The target is the HTH-type transcriptional repressor CzrA from Actinomycetes.

Target sequence: MTAARLTDEDAATYAGWFKALADPMRVRLLHLLAGELRPMTVGEITEHLPIGQSTVSHHLKTLAEVRFVLAERHGTSTRYEVNTACLDCFPAAVRAILGRP

Starting nanobody, numbered sequentially along the chain: EVQLVESGGGVVQPGGSLRLSCAASGFTFSKHQMYWYRQAAGIERELIASINWAGNTYYADSVKGRFTISRDNSENTMYLQMNSLRAEDTGLYYCVKSNVEGLTDTDTENYKHWGQGTLVTVSS

Co-folded model of the target and the binder:
């Protein structure tokens, strides 16, 4: 049995995901959120990274566009946490690209 | 479909202990980050502890050293051991599951699934 054919829409989706992670600081930011196990404000995130708040906000926007991070309102602040769907979707994406079921 | 059922709440004196349980069904429990939140009257819900698929944990400063979160993936159950309870620990305790819908899911209003809560009352 041949593997399911990779659609043009899937290829575009996967490319978007890889592009969002094609920046070492965005990888570090995502790792930070995954390791903190709690929603964090931009200010809290900035305390852990060697970049300013505006740069952190920009990175969060990029990650949120592909839903790698999720934003939640908590009172007067917005908090961000990792979307754990990445754990299941990325291995499946790699398998689809390589033609494995 | 997703069900989170908390139990183990009750009335306890200051300094006492309780163990809360959360029975989970309708999803692959072992793949999800799980949370305990609590809500005292008139106050916003507070994240107090979380545990991920690898067993790594987080605790809010208000409970660190007194509460222990754990999970049993074979029983689809999460626990919260609460020791040295204080009056300020009184509240509804919610079991919460992370939203792990696919990355193309557009329903952003359902980031987390919440149980009904179990009441903990710490009173002399």
């Amino acid at each position: 049995m041949t593997a399911a054919r990779l659609t043009d829409e899937d290829a575009a989706t996967y490319a978007g995901w890889f592009k969002a992670l094609a920046d070492p600081m965005r990888v570090r930011l995502l790792h930070l959120l995954a390791g903190e196990l709690r929603p964090m404000t931009v200010g809290e995130i900035t305390e852990h990274l060697p970049i300013g708040q505006s740069t952190v906000s920009h990175h969060l926007k990029t990650l949120a566009e592909v839903r790698f991070v999720l934003a939640e309102r908590h009172g007067t602040s917005t908090r961000y946490e990792v979307n754990t769907a990445c754990l299941d979707c990325f291995p499946a994406a790699v398998r689809a690209i390589l033609g494995r079921p | 479909e997703v069900q989170l059922v908390e139990s183990g709440g009750g009335v306890v004196q200051p300094g006492g202990s309780l163990r809360l349980s959360c029975a989970a069904s309708g999803f692959t429990f072992s793949k999800h980050q799980m949370y305990w939140y609590r809500q005292a009257a008139g106050i916003e819900r507070e994240l107090i502890a979380s545990i991920n698929w690898a067993g790594n944990t987080y605790y809010a400063d208000s409970v660190k050293g007194r509460f222990t979160i754990s999970r049993d993936n074979s029983e689809n159950t999460m626990y919260l051991q609460m020791n040295s309870l204080r009056a300020e620990d009184t509240g509804l305790y919610y079991c919460v599951k992370s939203n792990v819908e696919g990355l193309t899911d557009t329903d952003t209003e359902n980031y987390k699934h919440w149980g009904q809560g179990t009441l903990v009352t710490v009173s002399s």

Every structure and outcome here is a computed prediction, and none comes from an experiment.

Q: The first round makes H32N in the nanobody's CDR1 and T106I and T108V in CDR3. How does it fare?

A: It scores above the start, and all three swaps carry forward. I106 and V108 only graze target R67, with V108 also grazing A71, and position 32 has no lasting contact either way. The gain may be indirect: binder N99 now hydrogen-bonds to target T84, while binder V100 rests against target L70 and bonds through its backbone to N83. No single swap can be credited.

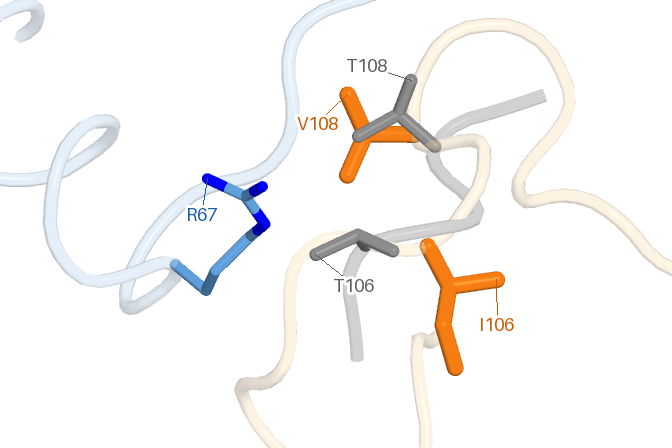
T108V and T106I beside target R67, with old side chains gray, new ones orange and target residues blue. In every panel, a dashed line is a polar contact in that particular model; the discussion ignores those that don't recur across predictions.

Q: What happens when T104V and N110D are added in CDR3?

A: The pair is expected to hurt and is dropped. V104 gains a backbone hydrogen bond to target R67, and position 110 remains unengaged. Losses elsewhere may outweigh that bond: binder V100 lets go of target N83, and binder K112 stops packing against target E72.

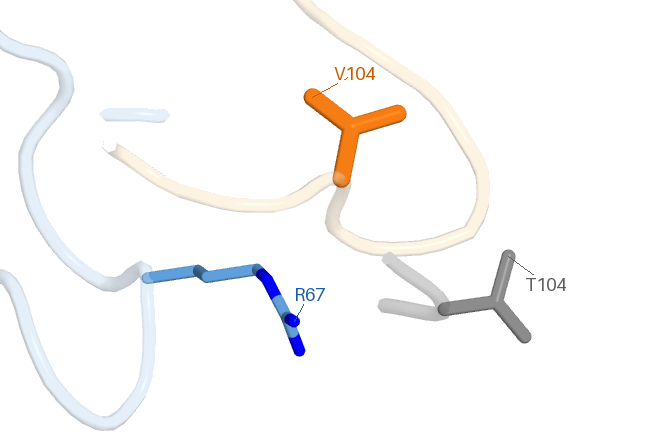
T104V near target R67, with the old binder overlaid on the new pose.

Q: How do N56S in CDR2 and E109R in CDR3 compare with the best design so far?

A: They score below it. Either side chain at 56 only brushes target L37, and position 109 has no stable partner with either charge. The contacts do not explain the drop.

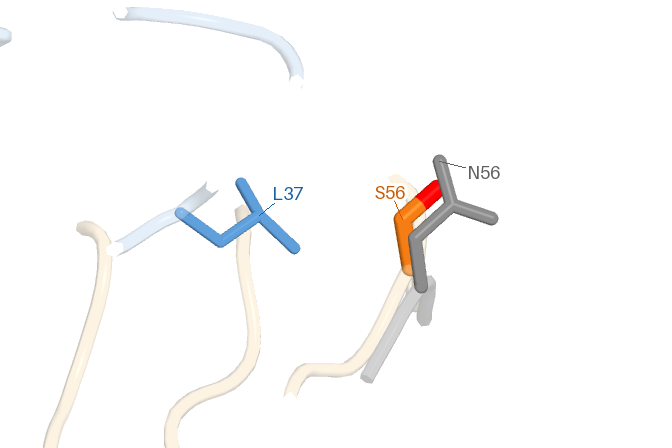
N56S beside target L37.

Q: What about S50Y in CDR2 with S98A in CDR3?

A: This variant is predicted to bind far more weakly, and no reliable pose emerges. Binder S50 had hydrogen-bonded to the backbone of target L37, and binder S98 to target E81. Tyrosine may be too bulky for the first role, and alanine lacks the hydroxyl for the second.

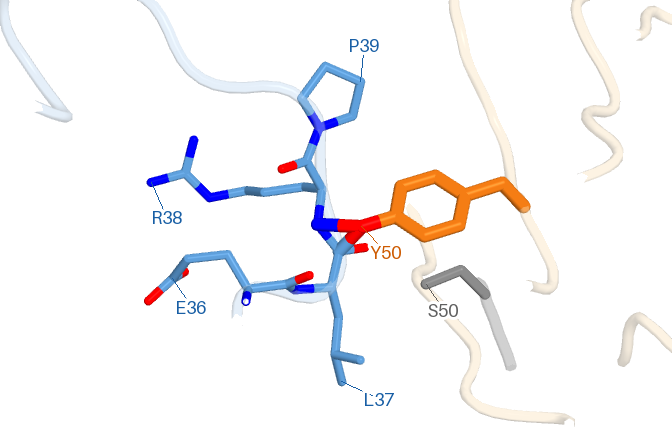
S50Y with target E36, L37, R38 and P39.

Q: S50I, N52V and V100I put branched hydrophobic side chains at the interface. What follows?

A: The design scores far below the best so far and cannot be placed with confidence. Previously, binder S50 and N52 both met target L37, while binder V100 met target L70 and N83. Losing the serine's hydrogen bond or crowding these sites could be responsible.

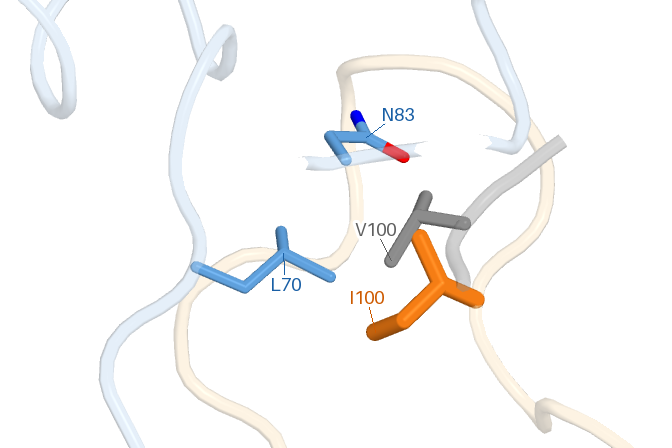
V100I with target L70 and N83.

Q: What is the effect of N52L with L103F?

A: Binding is predicted to be weaker. Binder F103 keeps leucine's contacts with target W17, R67, C86 and C89 and adds F68, while position 52 shifts from target L37 to T84. Binder I106 gains a backbone bond to target R67. However, binder Q33 leaves L37, and binder S98 and N99 lose their hydrogen bonds to target E81 and T84, which may cost more than the additions repay.

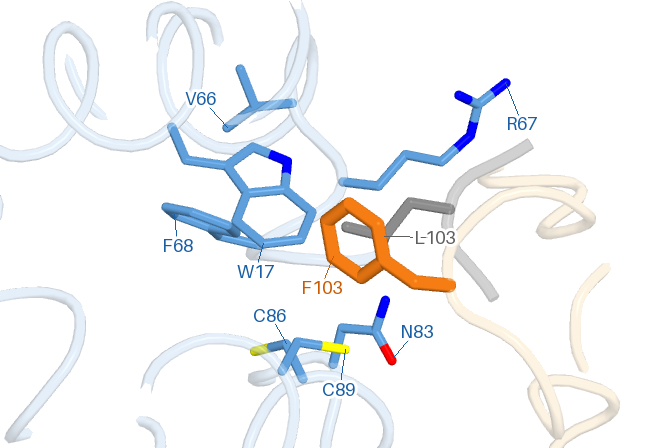
L103F among target W17, R67, F68, C86 and C89.

Q: Y35R in CDR1 and N56D in CDR2 introduce charges. Are they expected to help or hurt?

A: They are expected to hurt greatly, leaving the pose uncertain. Binder Y35 had hydrogen-bonded to target E81, whereas binder N56 only skimmed target L37. Arginine can pair with glutamate in principle, but it may not reproduce the placement that tyrosine's rigid ring provides.

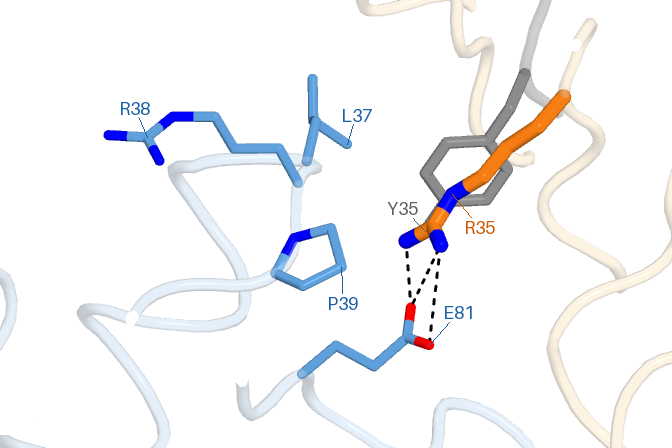
Y35R with target L37, R38, P39 and E81.

Q: Where does Q33K with S98I land?

A: It scores far below the best design so far, with no trustworthy pose. Binder Q33 had lain against target L37, where a charge may be unwelcome, and isoleucine cannot replace the hydrogen bond from binder S98 to target E81. Either swap could contribute.

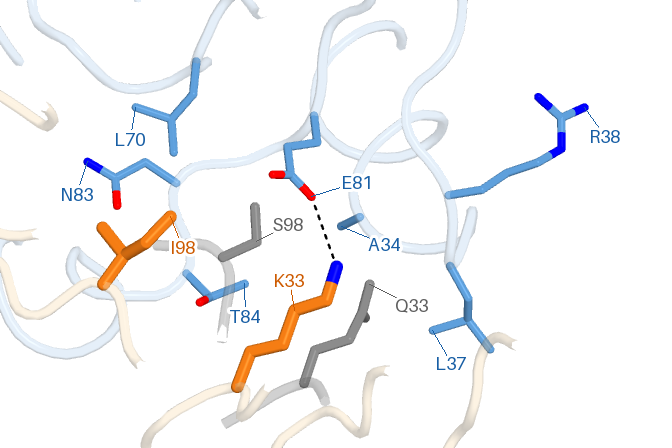
Q33K and S98I with target L37, L70, E81 and T84.

Q: What comes of Q33M, N56S and L103P together?

A: The nanobody is predicted to bind much more weakly. Positions 33 and 56 meet target L37 as before, but P103 retains only target C89, giving up W17, R67 and C86. Proline is the likeliest cause, since it has less reach than leucine and constrains the loop's backbone.

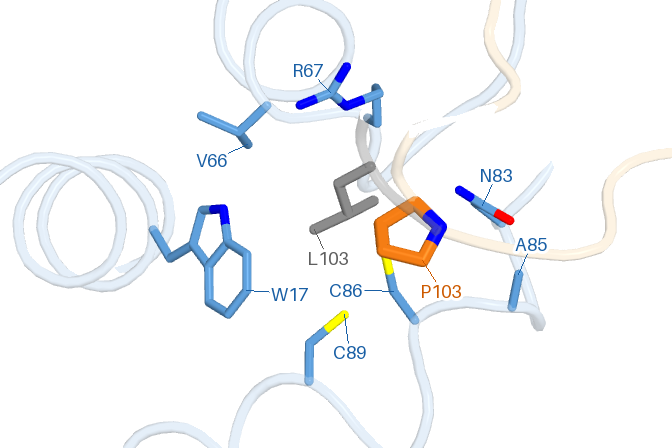
L103P with target W17, R67, C86 and C89.

Q: How does L103F do when paired with S50Y?

A: The pair scores far below the best design so far and yields no dependable pose. L103F still allowed a pose alongside N52L, whereas both variants with S50Y lack one. That suggests tyrosine fits poorly where serine bonds to the backbone of target L37.

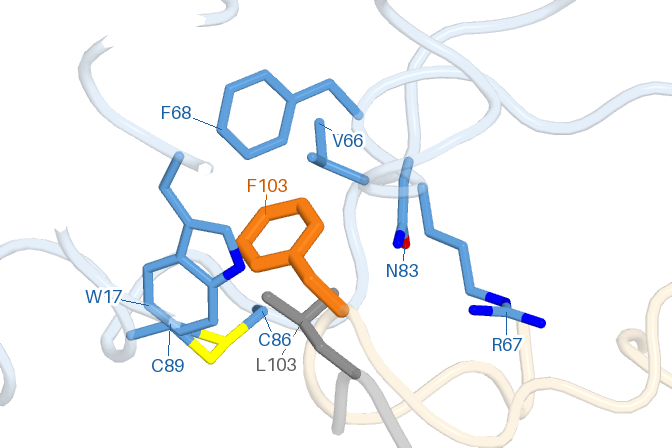
L103F beside target W17, R67, F68 and C89.

Q: What do Y35W and I106M do?

A: They are expected to hurt. Binder W35 lies against target L37, R38, P39 and E81 but loses tyrosine's hydrogen bond to E81, and M106 loses the light touch on target R67. Binder Q33 gains a bond to the L37 backbone, while binder N99 and L103 lose target T84 and C86, respectively. Broader packing apparently does not make up for these losses.

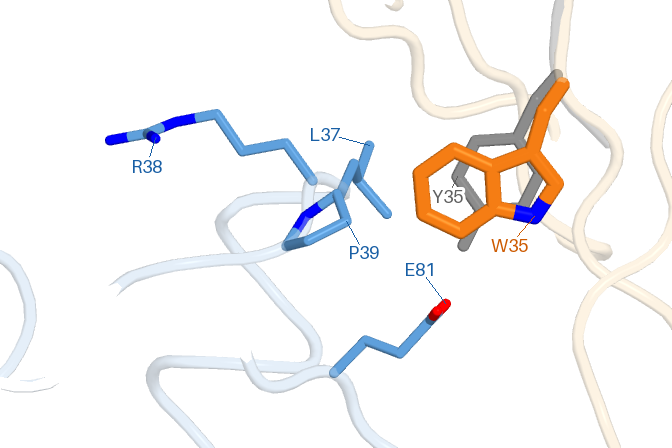
Y35W with target L37, R38, P39 and E81.

Q: How does the design respond to N32T and D105Y?

A: It scores about the same, and neither swap is kept. Position 32 still has no stable contact, and Y105 merely grazes target R67 where aspartate had no partner. Both positions seem peripheral.

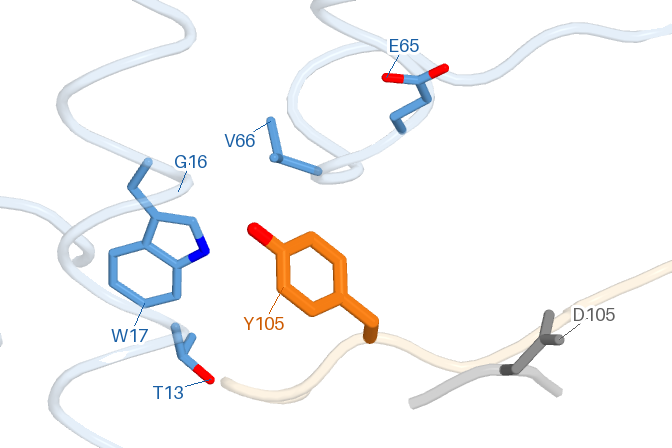
D105Y near target W17, E65 and V66, with the old binder overlaid on the new pose.

Q: What is predicted for S98Q with E109R?

A: The design is predicted to bind far more tightly, and both swaps join those from the first round. Binder Q98 keeps serine's hydrogen bond to target E81, adds bonds to T84 and the backbones of V82 and T84, and packs against L70 and T84. Binder Q33 also reaches T84, although binder N99 and V100 lose their hydrogen bonds and L103 leaves target C86. Glutamine's longer reach and an amide that both donates and accepts probably explain the gain, since R109 only brushes target A71 and did not help alongside N56S.

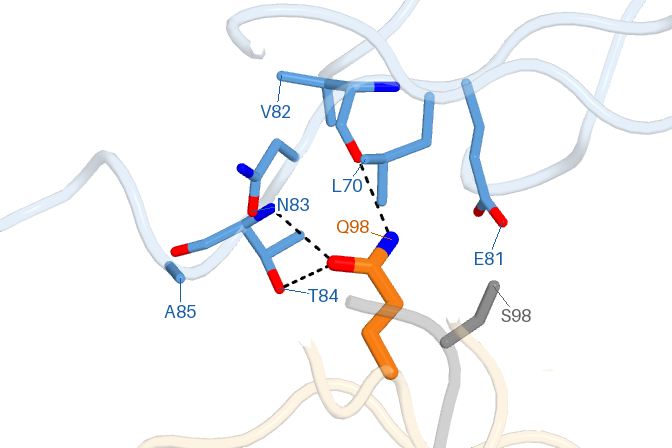
S98Q with target L70, E81, V82 and T84.

Q: On this new background, what do Q33W and Y58Q do?

A: They are expected to hurt badly. Binder W33 adds target A34 and V82 to its contacts, binder S50 packs against target L37, and binder K112 gains a salt bridge to target E81. Yet position 58 loses target R38, and binder W53 loses target T84. The bulky indole may displace its neighbours, or the ring of Y58 may be missed.

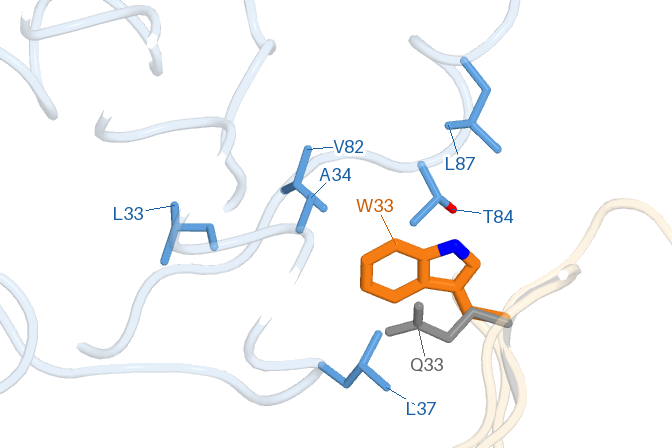
Q33W with target A34, L37, V82 and T84.

Q: What about Q33F with K112N?

A: This scores far below the best design so far, and its pose is unresolved. Binder Q33 had fitted against target L37 and T84, and binder K112 had formed a salt bridge with target E72. A rigid ring may crowd the first site, and neutral asparagine cannot supply the charge at the second.

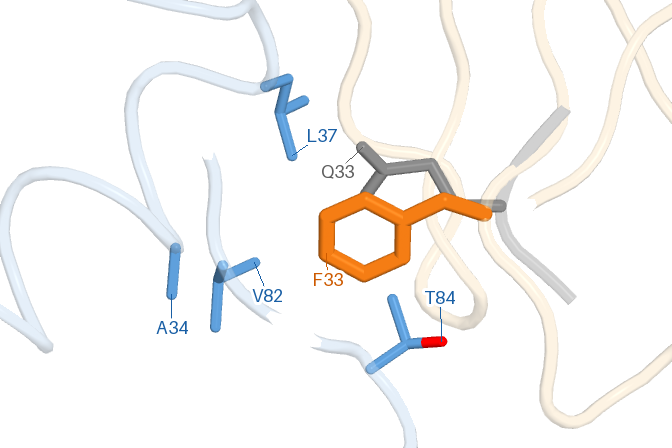
Q33F beside target A34, L37, V82 and T84.

Q: This round combines N56S, Q98L and the reversion R109E. How does it compare?

A: It is predicted to bind more weakly. L98 touches target E81 but makes none of glutamine's hydrogen bonds. Position 56 still skims target L37, and position 109 loses its faint contact with target A71. Binder L103 gains packing against target W17, R67 and F68, apparently too little to offset the missing amide.

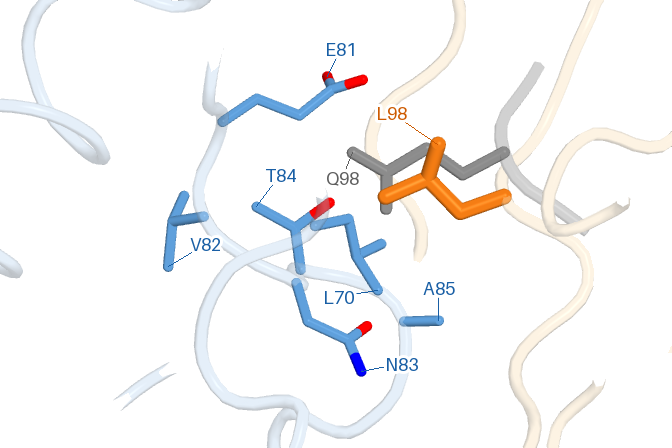
Q98L with target L70, E81, V82 and T84.

Q: What happens with Q33M and Q98I?

A: They score below the best design so far. I98 packs against target L70 and E81 without hydrogen bonds, and M33 keeps target L37 but loses T84. Binder L103 again gains target W17, R67 and F68. As with leucine, the result suggests that position 98 needs polar chemistry as well as size.

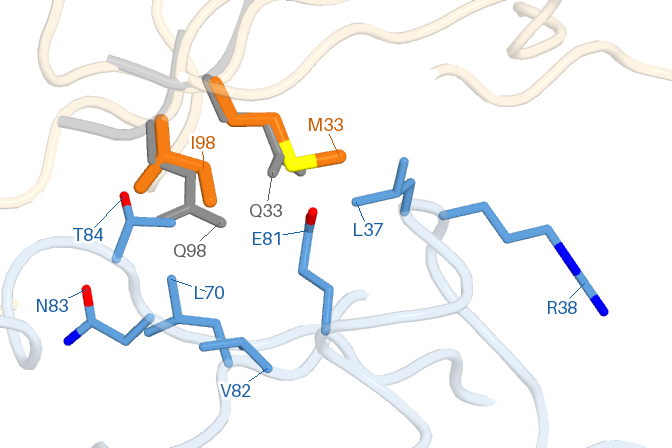
Q98I and Q33M with target L37, L70, E81 and T84.

Q: How do S50H, V100Y and Y111F fare together?

A: They are expected to hurt severely, and no credible pose is found. Binder Y111 had packed against target L70, E72 and E81 and hydrogen-bonded to E81, which phenylalanine's side chain cannot do. The other swaps put rings where small residues met target L37 and L70. Their effects cannot be separated, though every variant that enlarges S50 loses its pose.

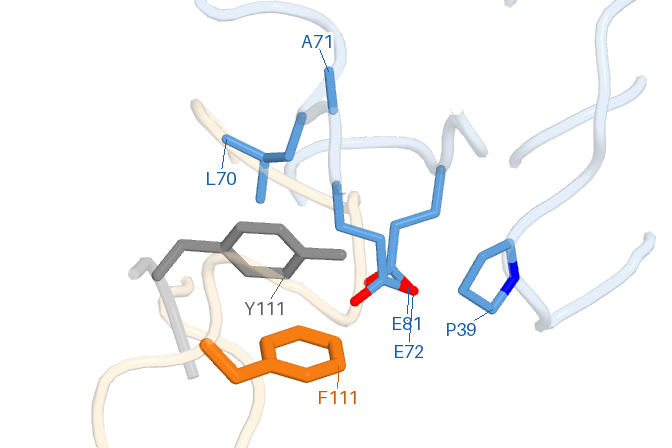
Y111F with target L70, E72 and E81, the variant overlaid on the earlier design's pose.

The best design overall carries H32N, S98Q, T106I, T108V and E109R. It scores far above the start, and its modelled interface is moderately confident.

Final sequence: EVQLVESGGGVVQPGGSLRLSCAASGFTFSKNQMYWYRQAAGIERELIASINWAGNTYYADSVKGRFTISRDNSENTMYLQMNSLRAEDTGLYYCVKQNVEGLTDIDVRNYKHWGQGTLVTVSS

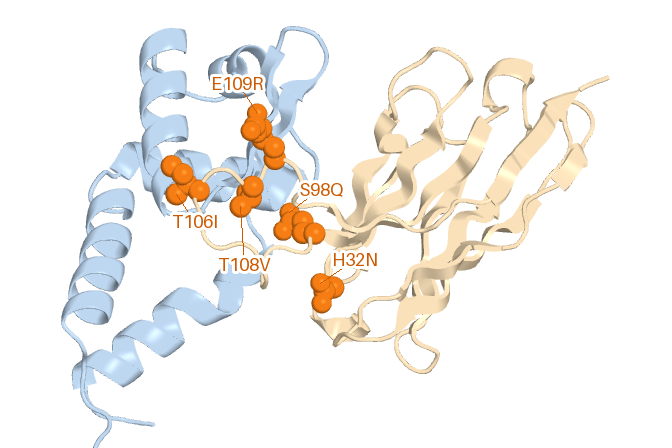
The final complex, with the target pale blue, the binder pale orange and side chains that differ from the start as orange spheres.

Against CzrA, the predictions favor hydrogen bonds to the stretch from target E81 to T84. Glutamine at binder position 98 reaches both side chains and backbone there, and tyrosines at 35 and 111 also bond to E81. Around target L37 and R38, they favor a small serine at binder position 50, the amides Q33 and N52, and packing from Y58 and framework L47. Binder W53 covers target T84 and L87, binder V100 meets target L70, and the positive charge of binder K112 pairs with target E72. Leucine is preferred at 103, although the final model shows only its backbone bond to target R67.

Because the swaps come in groups, each preference is an inference. The predictions argue against bulk at binder position 50, rings or a positive charge at 33, hydrophobic replacements at 98 and proline at 103, and against giving up hydrogen bonds to target E81 and T84 in exchange for more packing.